# Reshaping a Nanobody Against a Cold-Shock Domain

The target is the 'Cold-shock' DNA-binding domain-containing protein from Pseudovibrio.

Target sequence: MNLVQFGTVKSFDHLAGKGWITPDDGSHDIMVKRAAVKKARLGQICEGQTLGFRVSGTASSAIDLWATFSNR

Starting nanobody, numbered sequentially along the chain: QVQLQESGGGLVQPGGSLRLSCAASGTILSNVLTGWYRQAPGKERELVASIEANGRIHYAESVEGRFTISRDNVKNTLYLQMNSLKPEDTAMYYCRDHDSKSWGQGTQVTVSS

Predicted complex (target, then binder):
């Protein structure tokens, strides 16, 4: 039902409260909304940041976000 | 240059097991998000399992309880233990380094009744 994916933040417009994630599997860019970022307690998200997220089979936006851990 | 080489695929009967390996060079797997994807004929590539640098693991719902992802940091190798295999698990399996956006060449898993 809800698929786990990973992707890279392409952009986030802080005034509009929305942005885009480019999924790693090559599928279409997915919208990310400020509400989802806030629910995930991520603070600001930035271009180039890798996130985990879920996409509902009927929704066009990312839900249940999390920051992936990297030692870089 | 990051290189990923999958192995361990093959032909197996339903209920069988396989262990896939992904040997990595040019990256340190314990520092990055890595995972396994699969693509069956006529379908889009889908995430199967992932492991983050801190060890946090995620599975596709369709494989949870049957597949286990793991990482050997000494050998710099990612594994996928596949148990209780079903015909719907038939696919080309790919290793992914999400940080460098690299893919391996794939290893074929065929589950035939």
């Amino acid at each position: 039902m809800n698929l786990v994916q990973f992707g890279t933040v392409k952009s986030f417009d802080h005034l509009a409260g929305k942005g885009w994630i480019t999924p790693d599997d090559g599928s279409h860019d997915i919208m990310v909304k400020r509400a989802a970022v806030k629910k995930a307690r991520l603070g600001q998200i930035c271009e180039g940041q890798t996130l985990g997220f879920r996409v509902s089979g009927t929704a066009s936006s990312a839900i249940d976000l999390w920051a992936t851990f990297s030692n870089r | 240059q990051v290189q990923l080489q999958e192995s361990g695929g093959g032909l197996v009967q339903p209920g069988g097991s396989l262990r896939l390996s992904c040997a990595a060079s040019g990256t340190i797997l314990s520092n990055v998000l890595t995972g396994w994807y699969r693509q069956a004929p006529g379908k889009e590539r889908e995430l199967v399992a992932s492991i983050e640098a801190n060890g946090r693991i995620h599975y596709a719902e369709s494989v949870e309880g049957r597949f286990t992802i793991s990482r050997d940091n000494v050998k710099n190798t990612l594994y996928l233990q596949m148990n209780s295999l079903k015909p719907e698990d038939t696919a080309m399996y790919y290793c992914r380094d999400h940080d460098s956006k690299s893919w391996g060449q794939g290893t074929q898993v065929t589950v035939s009744s």

Every structure and every outcome described here was computed by a model; none was measured in an experiment.

## 1. N31Q/L33S/D99N

According to the structural model, N31Q/L33S/D99N increased binding to the target by a large margin. Residues 31 and 33 sit in CDR1 and residue 99 in CDR3. The starting nanobody could not be placed with confidence, so its own contacts cannot be described. In the new design, Q31 lay against the target's F69 and S70 and made a backbone-to-backbone hydrogen bond with S70. S33 did the same with T68, and N99 hydrogen-bonded to T68. Small or polar side chains probably suit this loop, though the three substitutions cannot be separated. All three were carried forward.

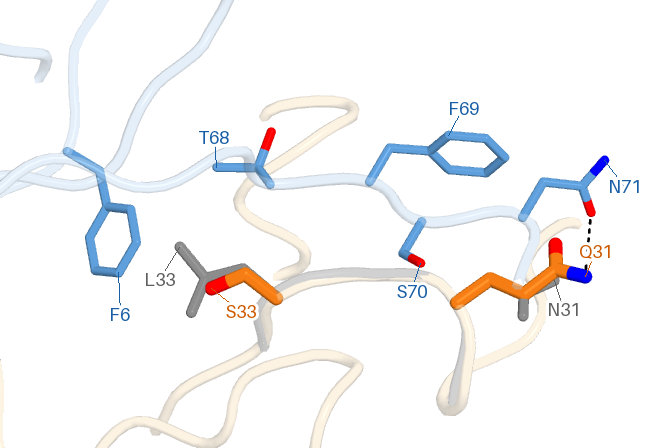
Binder substitutions N31Q and L33S near target residues F6, T68, F69, S70 and N71, with the old side chains in gray, the new ones in orange and the target in blue; the old binder is laid onto the new pose. Only one of the repeated predictions is pictured each time, with dashes for its possible hydrogen bonds; the text counts only contacts that most of the models share.

## 2. E52A

Predicted affinity for the target after E52A, a single substitution in CDR2: reduced. In the parent, E52 hydrogen-bonded to the target's W66 and rested against it. A52 hardly reached that residue, and the binder's H58 also lost its contact there. R56 moved onto W66 and H98 onto T68, but these gains did not make up the difference. The likely reason is that alanine's short, nonpolar side chain cannot hydrogen-bond. The parent kept E52.

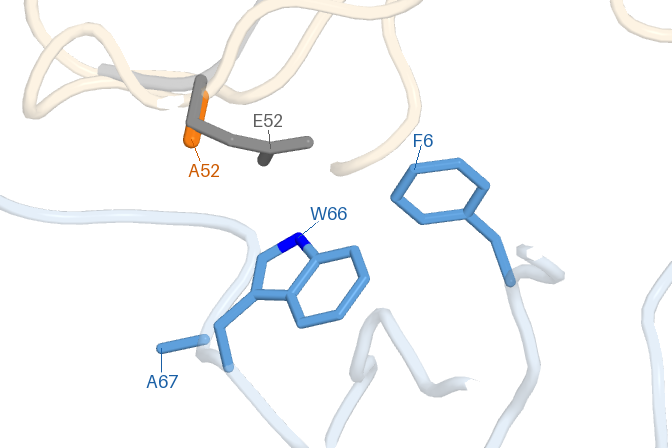
Binder substitution E52A near target residues F6, W66 and A67.

## 3. Q31N/H58N/H98F

Here Q31N/H58N/H98F, with one change in each CDR, lowered predicted binding. N31 kept its backbone hydrogen bond to the target's S70 and its contact with F69, but its side chain no longer touched S70. N58 kept V4 and lost W66. F98 held F6 and added T68. Elsewhere, the binder's R56 lost a salt bridge with D64, and K101 lost a hydrogen bond to T8. Those lost polar contacts may have outweighed the added aromatic surface, but no single substitution can be blamed. The parent was unchanged.

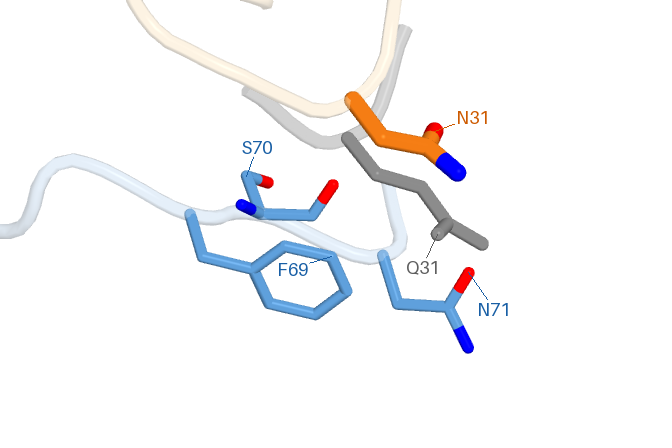
Binder substitution Q31N near target residues F69, S70 and N71.

## 4. V32T/A53T

Our model suggests that V32T/A53T, one substitution in CDR1 and one in CDR2, enhanced recognition of the target. V32 had only grazed T68 and F69, whereas T32 hydrogen-bonded to the backbone of T68. A53 had scarcely met S70, whereas T53 lay against both F69 and S70. Threonine's hydroxyl can form a hydrogen bond that valine's side chain cannot, which probably helped at position 32. The two changes were made together, so they share the credit. Both joined the parent.

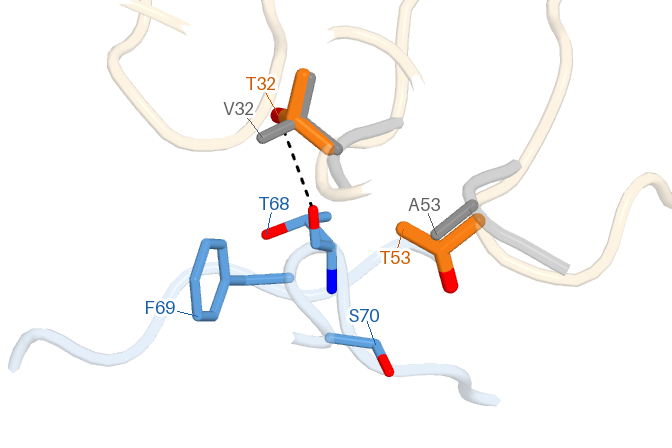
Binder substitutions V32T and A53T near target residues T68, F69 and S70.

## 5. S50M/R96H/K101S

According to the structural model, S50M/R96H/K101S decreased binding to the target severely, and the new design had no reliable placement. In the parent, S50 in CDR2 touched the target's F6. In CDR3, R96 and K101 both formed salt bridges with D24, and K101 also hydrogen-bonded to T8. Serine is uncharged and histidine is mostly so at neutral pH, so weaker attraction to D24 is a plausible cause. The bulkier M50 may have contributed. The parent stood.

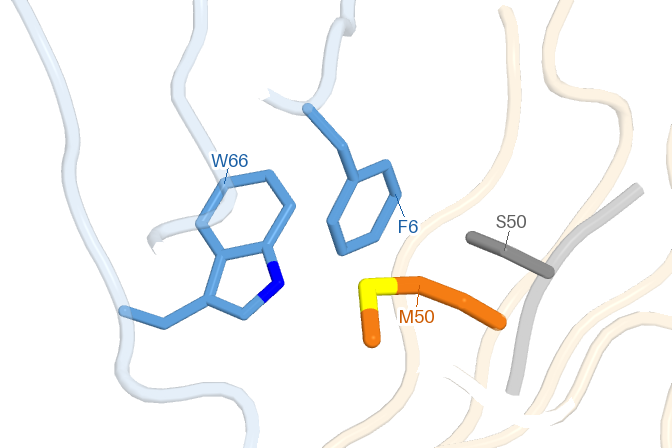
Binder substitution S50M near target residues F6 and W66.

## 6. S33T/N99K

Predicted affinity for the target after S33T/N99K, in CDR1 and CDR3: greatly reduced, with no dependable pose. The parent's S33 rested on the target's T68 and shared a backbone-to-backbone hydrogen bond with it. N99 hydrogen-bonded to the same threonine and also touched F69. Both replacements are larger than the residues they displaced, and lysine adds a positive charge, so crowding around T68 is a reasonable inference. The pair does not show which change mattered more. Neither was kept.

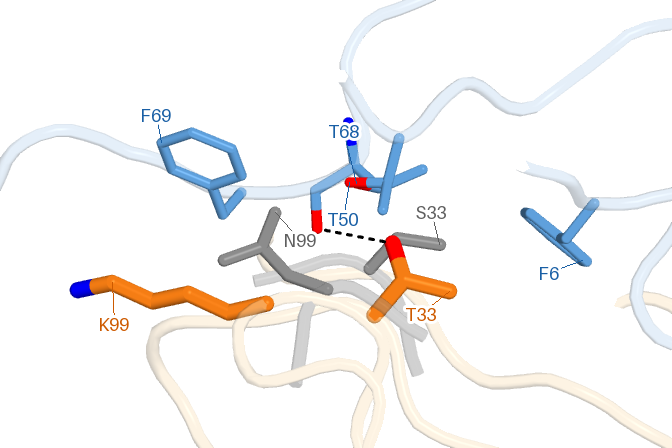
Binder substitutions S33T and N99K near target residues F6, T50, T68 and F69.

## 7. E52F/R56L/H98M

Here E52F/R56L/H98M lowered predicted binding by a wide margin, and the binder lost its confident position. The parent's E52 touched F6 and W66 and hydrogen-bonded to W66. R56, also in CDR2, formed a salt bridge with the target's D64, although it sat near the like-charged R54. H98 in CDR3 lay against F6. Phenylalanine and leucine can supply neither the hydrogen bond nor the salt bridge, which may explain the loss. The three effects remain tangled, and the parent was retained.

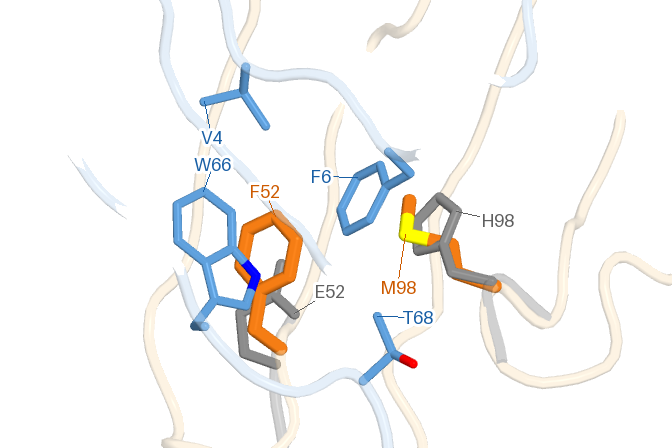
Binder substitutions E52F and H98M near target residues V4, F6, W66 and T68, with the variant laid onto the earlier design's pose.

## 8. E52T

Our model suggests that E52T, tested alone, hindered recognition of the target. T52 only skimmed W66, giving up the glutamate's hydrogen bond there and its contact with F6. The binder's H58 also lost a hydrogen bond to R54 and its contact with W66. K101 exchanged its hydrogen bond to T8 for one to the backbone of G48, while Y37 gained D24 and L47 gained F6. Threonine is polar but shorter than glutamate, so reach probably matters here as well as polarity. E52 stayed.

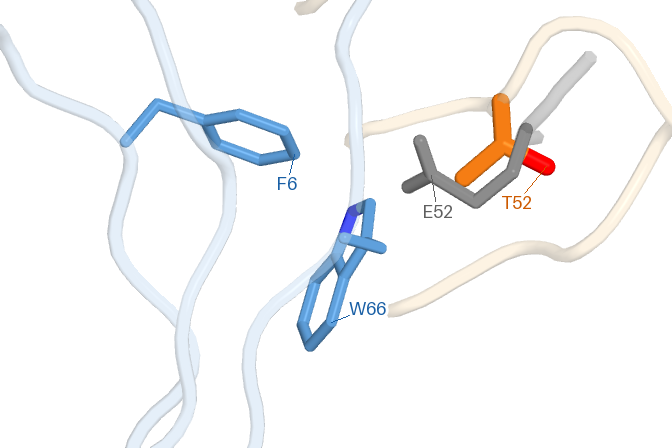
Binder substitution E52T near target residues F6 and W66.

## 9. E52V/R56G

According to the structural model, E52V/R56G, both in CDR2, decreased binding to the target sharply. V52 still touched W66 but lost F6 and the hydrogen bond. G56 made no lasting contact, so the salt bridge to the target's D64 disappeared. T53 gained a hydrogen bond to the backbone of A67 and a contact with T68, without rescuing the design. Both substitutions removed a charged side chain, the probable source of the drop, though their shares are unknown. The parent was unaltered.

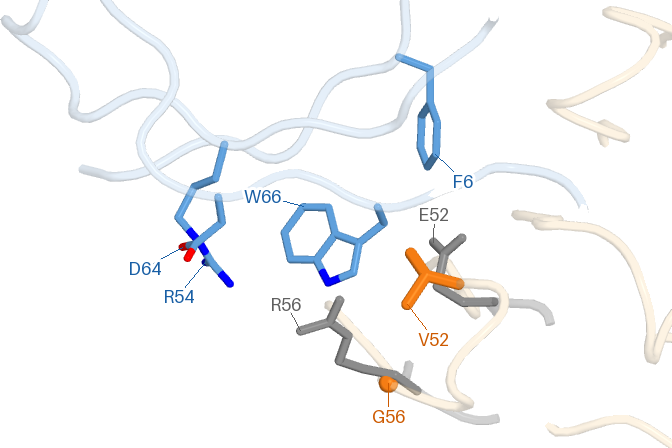
Binder substitutions E52V and R56G near target residues F6, R54, D64 and W66.

## 10. S50V/R96G/H98S

Predicted affinity for the target after S50V/R96G/H98S, one change in CDR2 and two in CDR3: greatly reduced, with the complex no longer placed reliably. S50 and H98 had each rested on the target's F6, and R96 had formed a salt bridge with D24. Glycine has no side chain with which to replace that charge pair, a likely part of the loss. What V50 and S98 contributed cannot be told apart from it. All three were dropped.

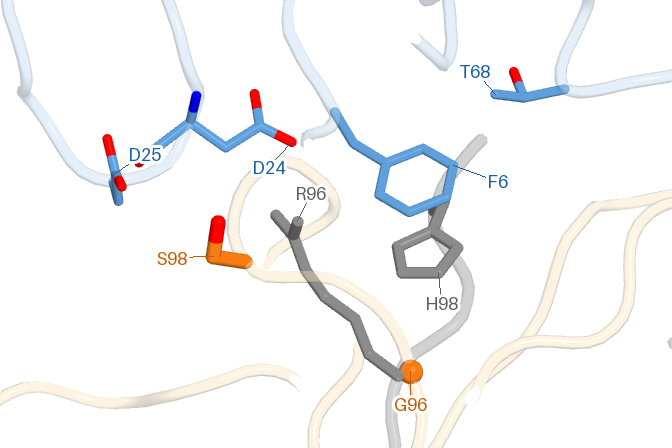
Binder substitutions R96G and H98S near target residues F6, D24, D25 and T68, with the variant laid onto the earlier design's pose.

## 11. S33E/H98Y

Here S33E/H98Y, in CDR1 and CDR3, lowered predicted binding drastically and left no trustworthy pose. The parent's S33 had paired with T68 through the backbone and touched its side, while H98 had rested on F6. Glutamate is larger than serine and negatively charged, so it may have fitted poorly beside T68. The tyrosine changed at the same time, so its own effect is unresolved. The parent kept S33 and H98.

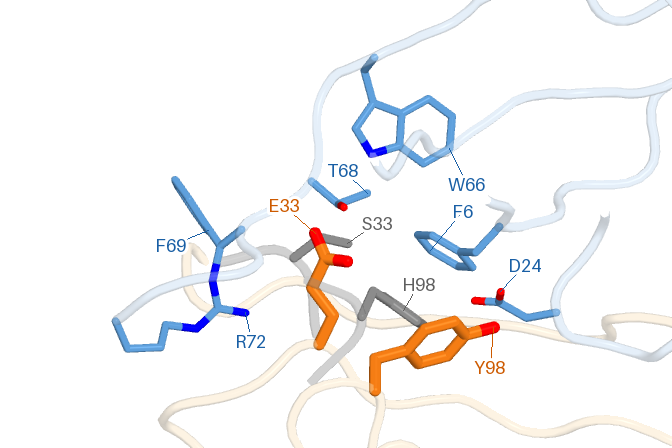
Binder substitutions S33E and H98Y near target residues F6, D24, W66, T68, F69 and R72.

## 12. H98V

Our model suggests that H98V, a lone substitution in CDR3, enhanced recognition of the target. H98 had touched only F6, whereas V98 met both F6 and T68. The binder's S33 and L47 also came to rest on F6, and N99 gained a hydrogen bond to T50. There were costs: T32 lost its hydrogen bond to the backbone of T68, and H58 lost R54 and W66. Compact, nonpolar valine probably suits the surface beside F6 better than polar histidine. V98 entered the parent.

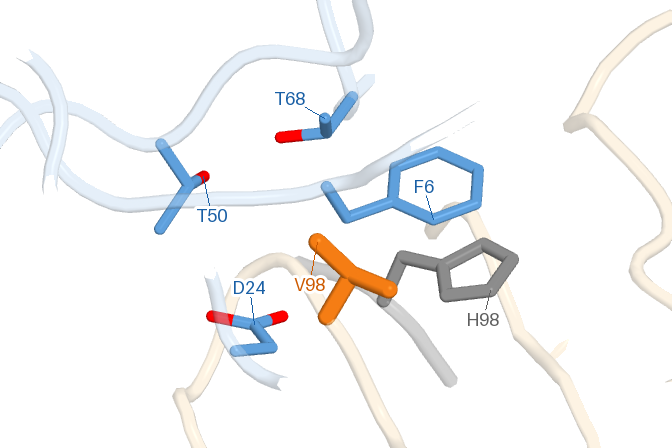
Binder substitution H98V near target residues F6, D24, T50 and T68.

## 13. T32Y/S50N

According to the structural model, T32Y/S50N, in CDR1 and CDR2, decreased binding to the target heavily. Y32 reached F69, where T32 had only brushed T68, and N50 kept serine's contact with F6. Nearby, Q31 and N99 both lost F69, and N99 exchanged its hydrogen bond to T50 for one to the backbone of T68. The larger side chains may have disturbed their neighbors, but these contacts do not account for so steep a fall. The parent remained.

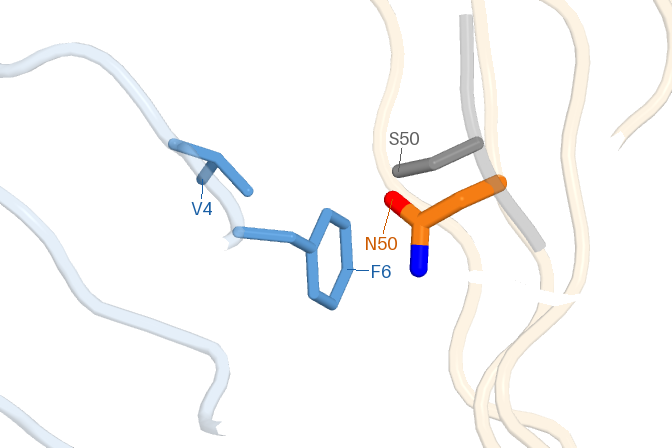
Binder substitution S50N near target residues V4 and F6.

## 14. S33I

Predicted affinity for the target after S33I, a single change in CDR1: greatly reduced, with the pose no longer confident. S33 had touched F6 and T68 and held its backbone hydrogen bond with T68. Isoleucine is bulkier and nonpolar, so it probably did not fit the space that serine had filled. With nothing else altered, the loss belongs to this substitution. S33 was retained.

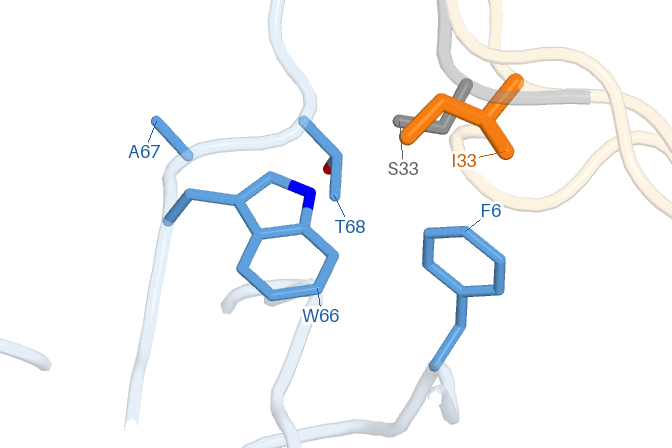
Binder substitution S33I near target residues F6, W66, A67 and T68.

## 15. S33G/V98I

Here S33G/V98I, in CDR1 and CDR3, lowered predicted binding by a large amount. G33 preserved the backbone hydrogen bond with T68 but lost the side-chain contacts with F6 and T68. I98 touched the same two target residues as V98. N99 lost its hydrogen bond to T50, while K101 gained one. The missing side chain at position 33 may have mattered, though isoleucine's extra bulk cannot be excluded. The parent was kept.

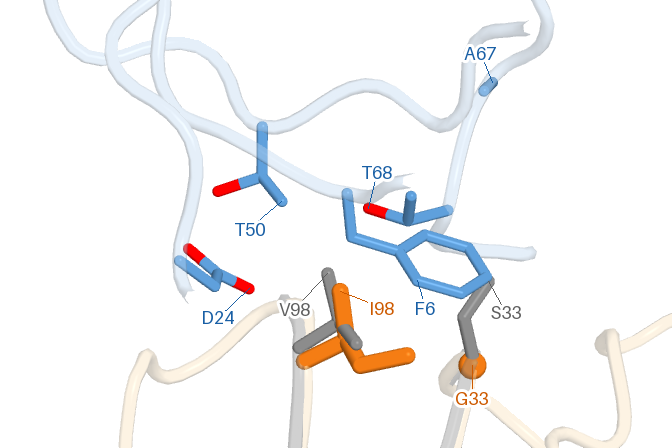
Binder substitutions S33G and V98I near target residues F6, D24, T50, A67 and T68.

## 16. S33A/E52D/R96Y

Our model suggests that S33A/E52D/R96Y, with one substitution per CDR, strongly hindered recognition of the target. The whole pose shifted. A33 still touched F6 and T68 but lost the backbone hydrogen bond. D52 lost F6 and W66, only grazing A67 and T68. Y96 exchanged the salt bridge with D24 for a hydrogen bond and added F6. Aspartate keeps glutamate's charge but is shorter, which may explain its lost reach. The shift blurs each contribution, and none was adopted.

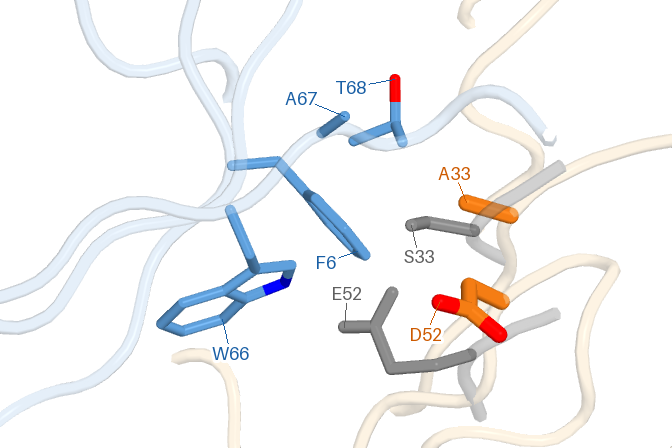
Binder substitutions S33A and E52D near target residues F6, W66, A67 and T68.

## 17. T53L/H58W

According to the structural model, T53L/H58W, both in CDR2, decreased binding to the target substantially. L53 kept F69 and S70 and added T68, while W58 kept V4 and added L3. T32 and N99 each gained a hydrogen bond to the backbone of T68, but Q31 and N99 lost F69, and N99 lost T50. Greater nonpolar bulk may have displaced those neighbors, yet the contacts do not clearly explain the size of the loss. The parent stayed as it was.

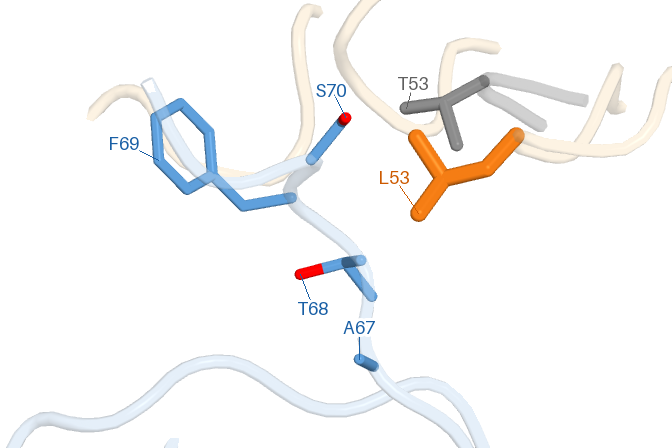
Binder substitution T53L near target residues A67, T68, F69 and S70.

## What this target wants from a binder

The best design overall was the parent formed by H98V, which also carried N31Q, L33S, D99N, V32T and A53T. It was predicted to bind far better than the starting nanobody.

Final sequence: QVQLQESGGGLVQPGGSLRLSCAASGTILSQTSTGWYRQAPGKERELVASIETNGRIHYAESVEGRFTISRDNVKNTLYLQMNSLKPEDTAMYYCRDVNSKSWGQGTQVTVSS

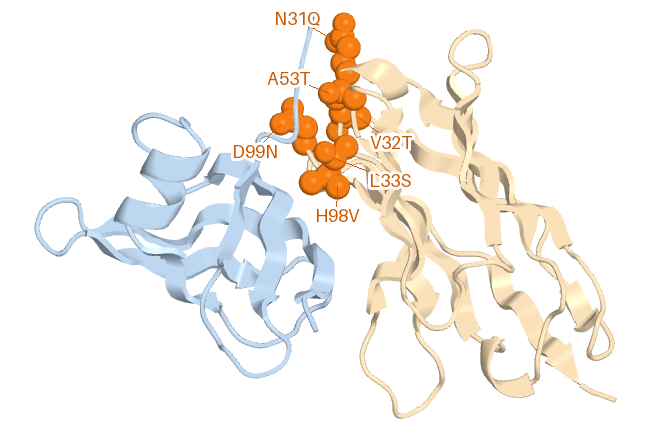
The whole final complex, with the target in pale blue, the binder in pale orange and the side chains that differ from the start as orange spheres.

The predictions favor a small serine at position 33, against the target's F6 and T68. Isoleucine failed there alone; threonine, glutamate, glycine and alanine failed only in company. Position 52 favors glutamate, long enough to touch F6 and hydrogen-bond to W66. Alanine and threonine each weakened predicted binding alone, and no other residue tried there fared better in combination.

At position 98, a compact nonpolar side chain is favored: valine beat histidine in isolation, while the larger isoleucine was tested only alongside S33G. Positive charge at R96 and K101 appears to suit the acidic D24, although every change there came with others.

Along the loop from T68 to S70, polar Q31, T53 and N99 made useful contacts in the best design, but their separate worth is unproven. S50 is best left small, with the same caution. The predictions advise against bulk at position 33, against shortening E52, and against judging a substitution by added contacts alone, since several designs gained them and still fell behind.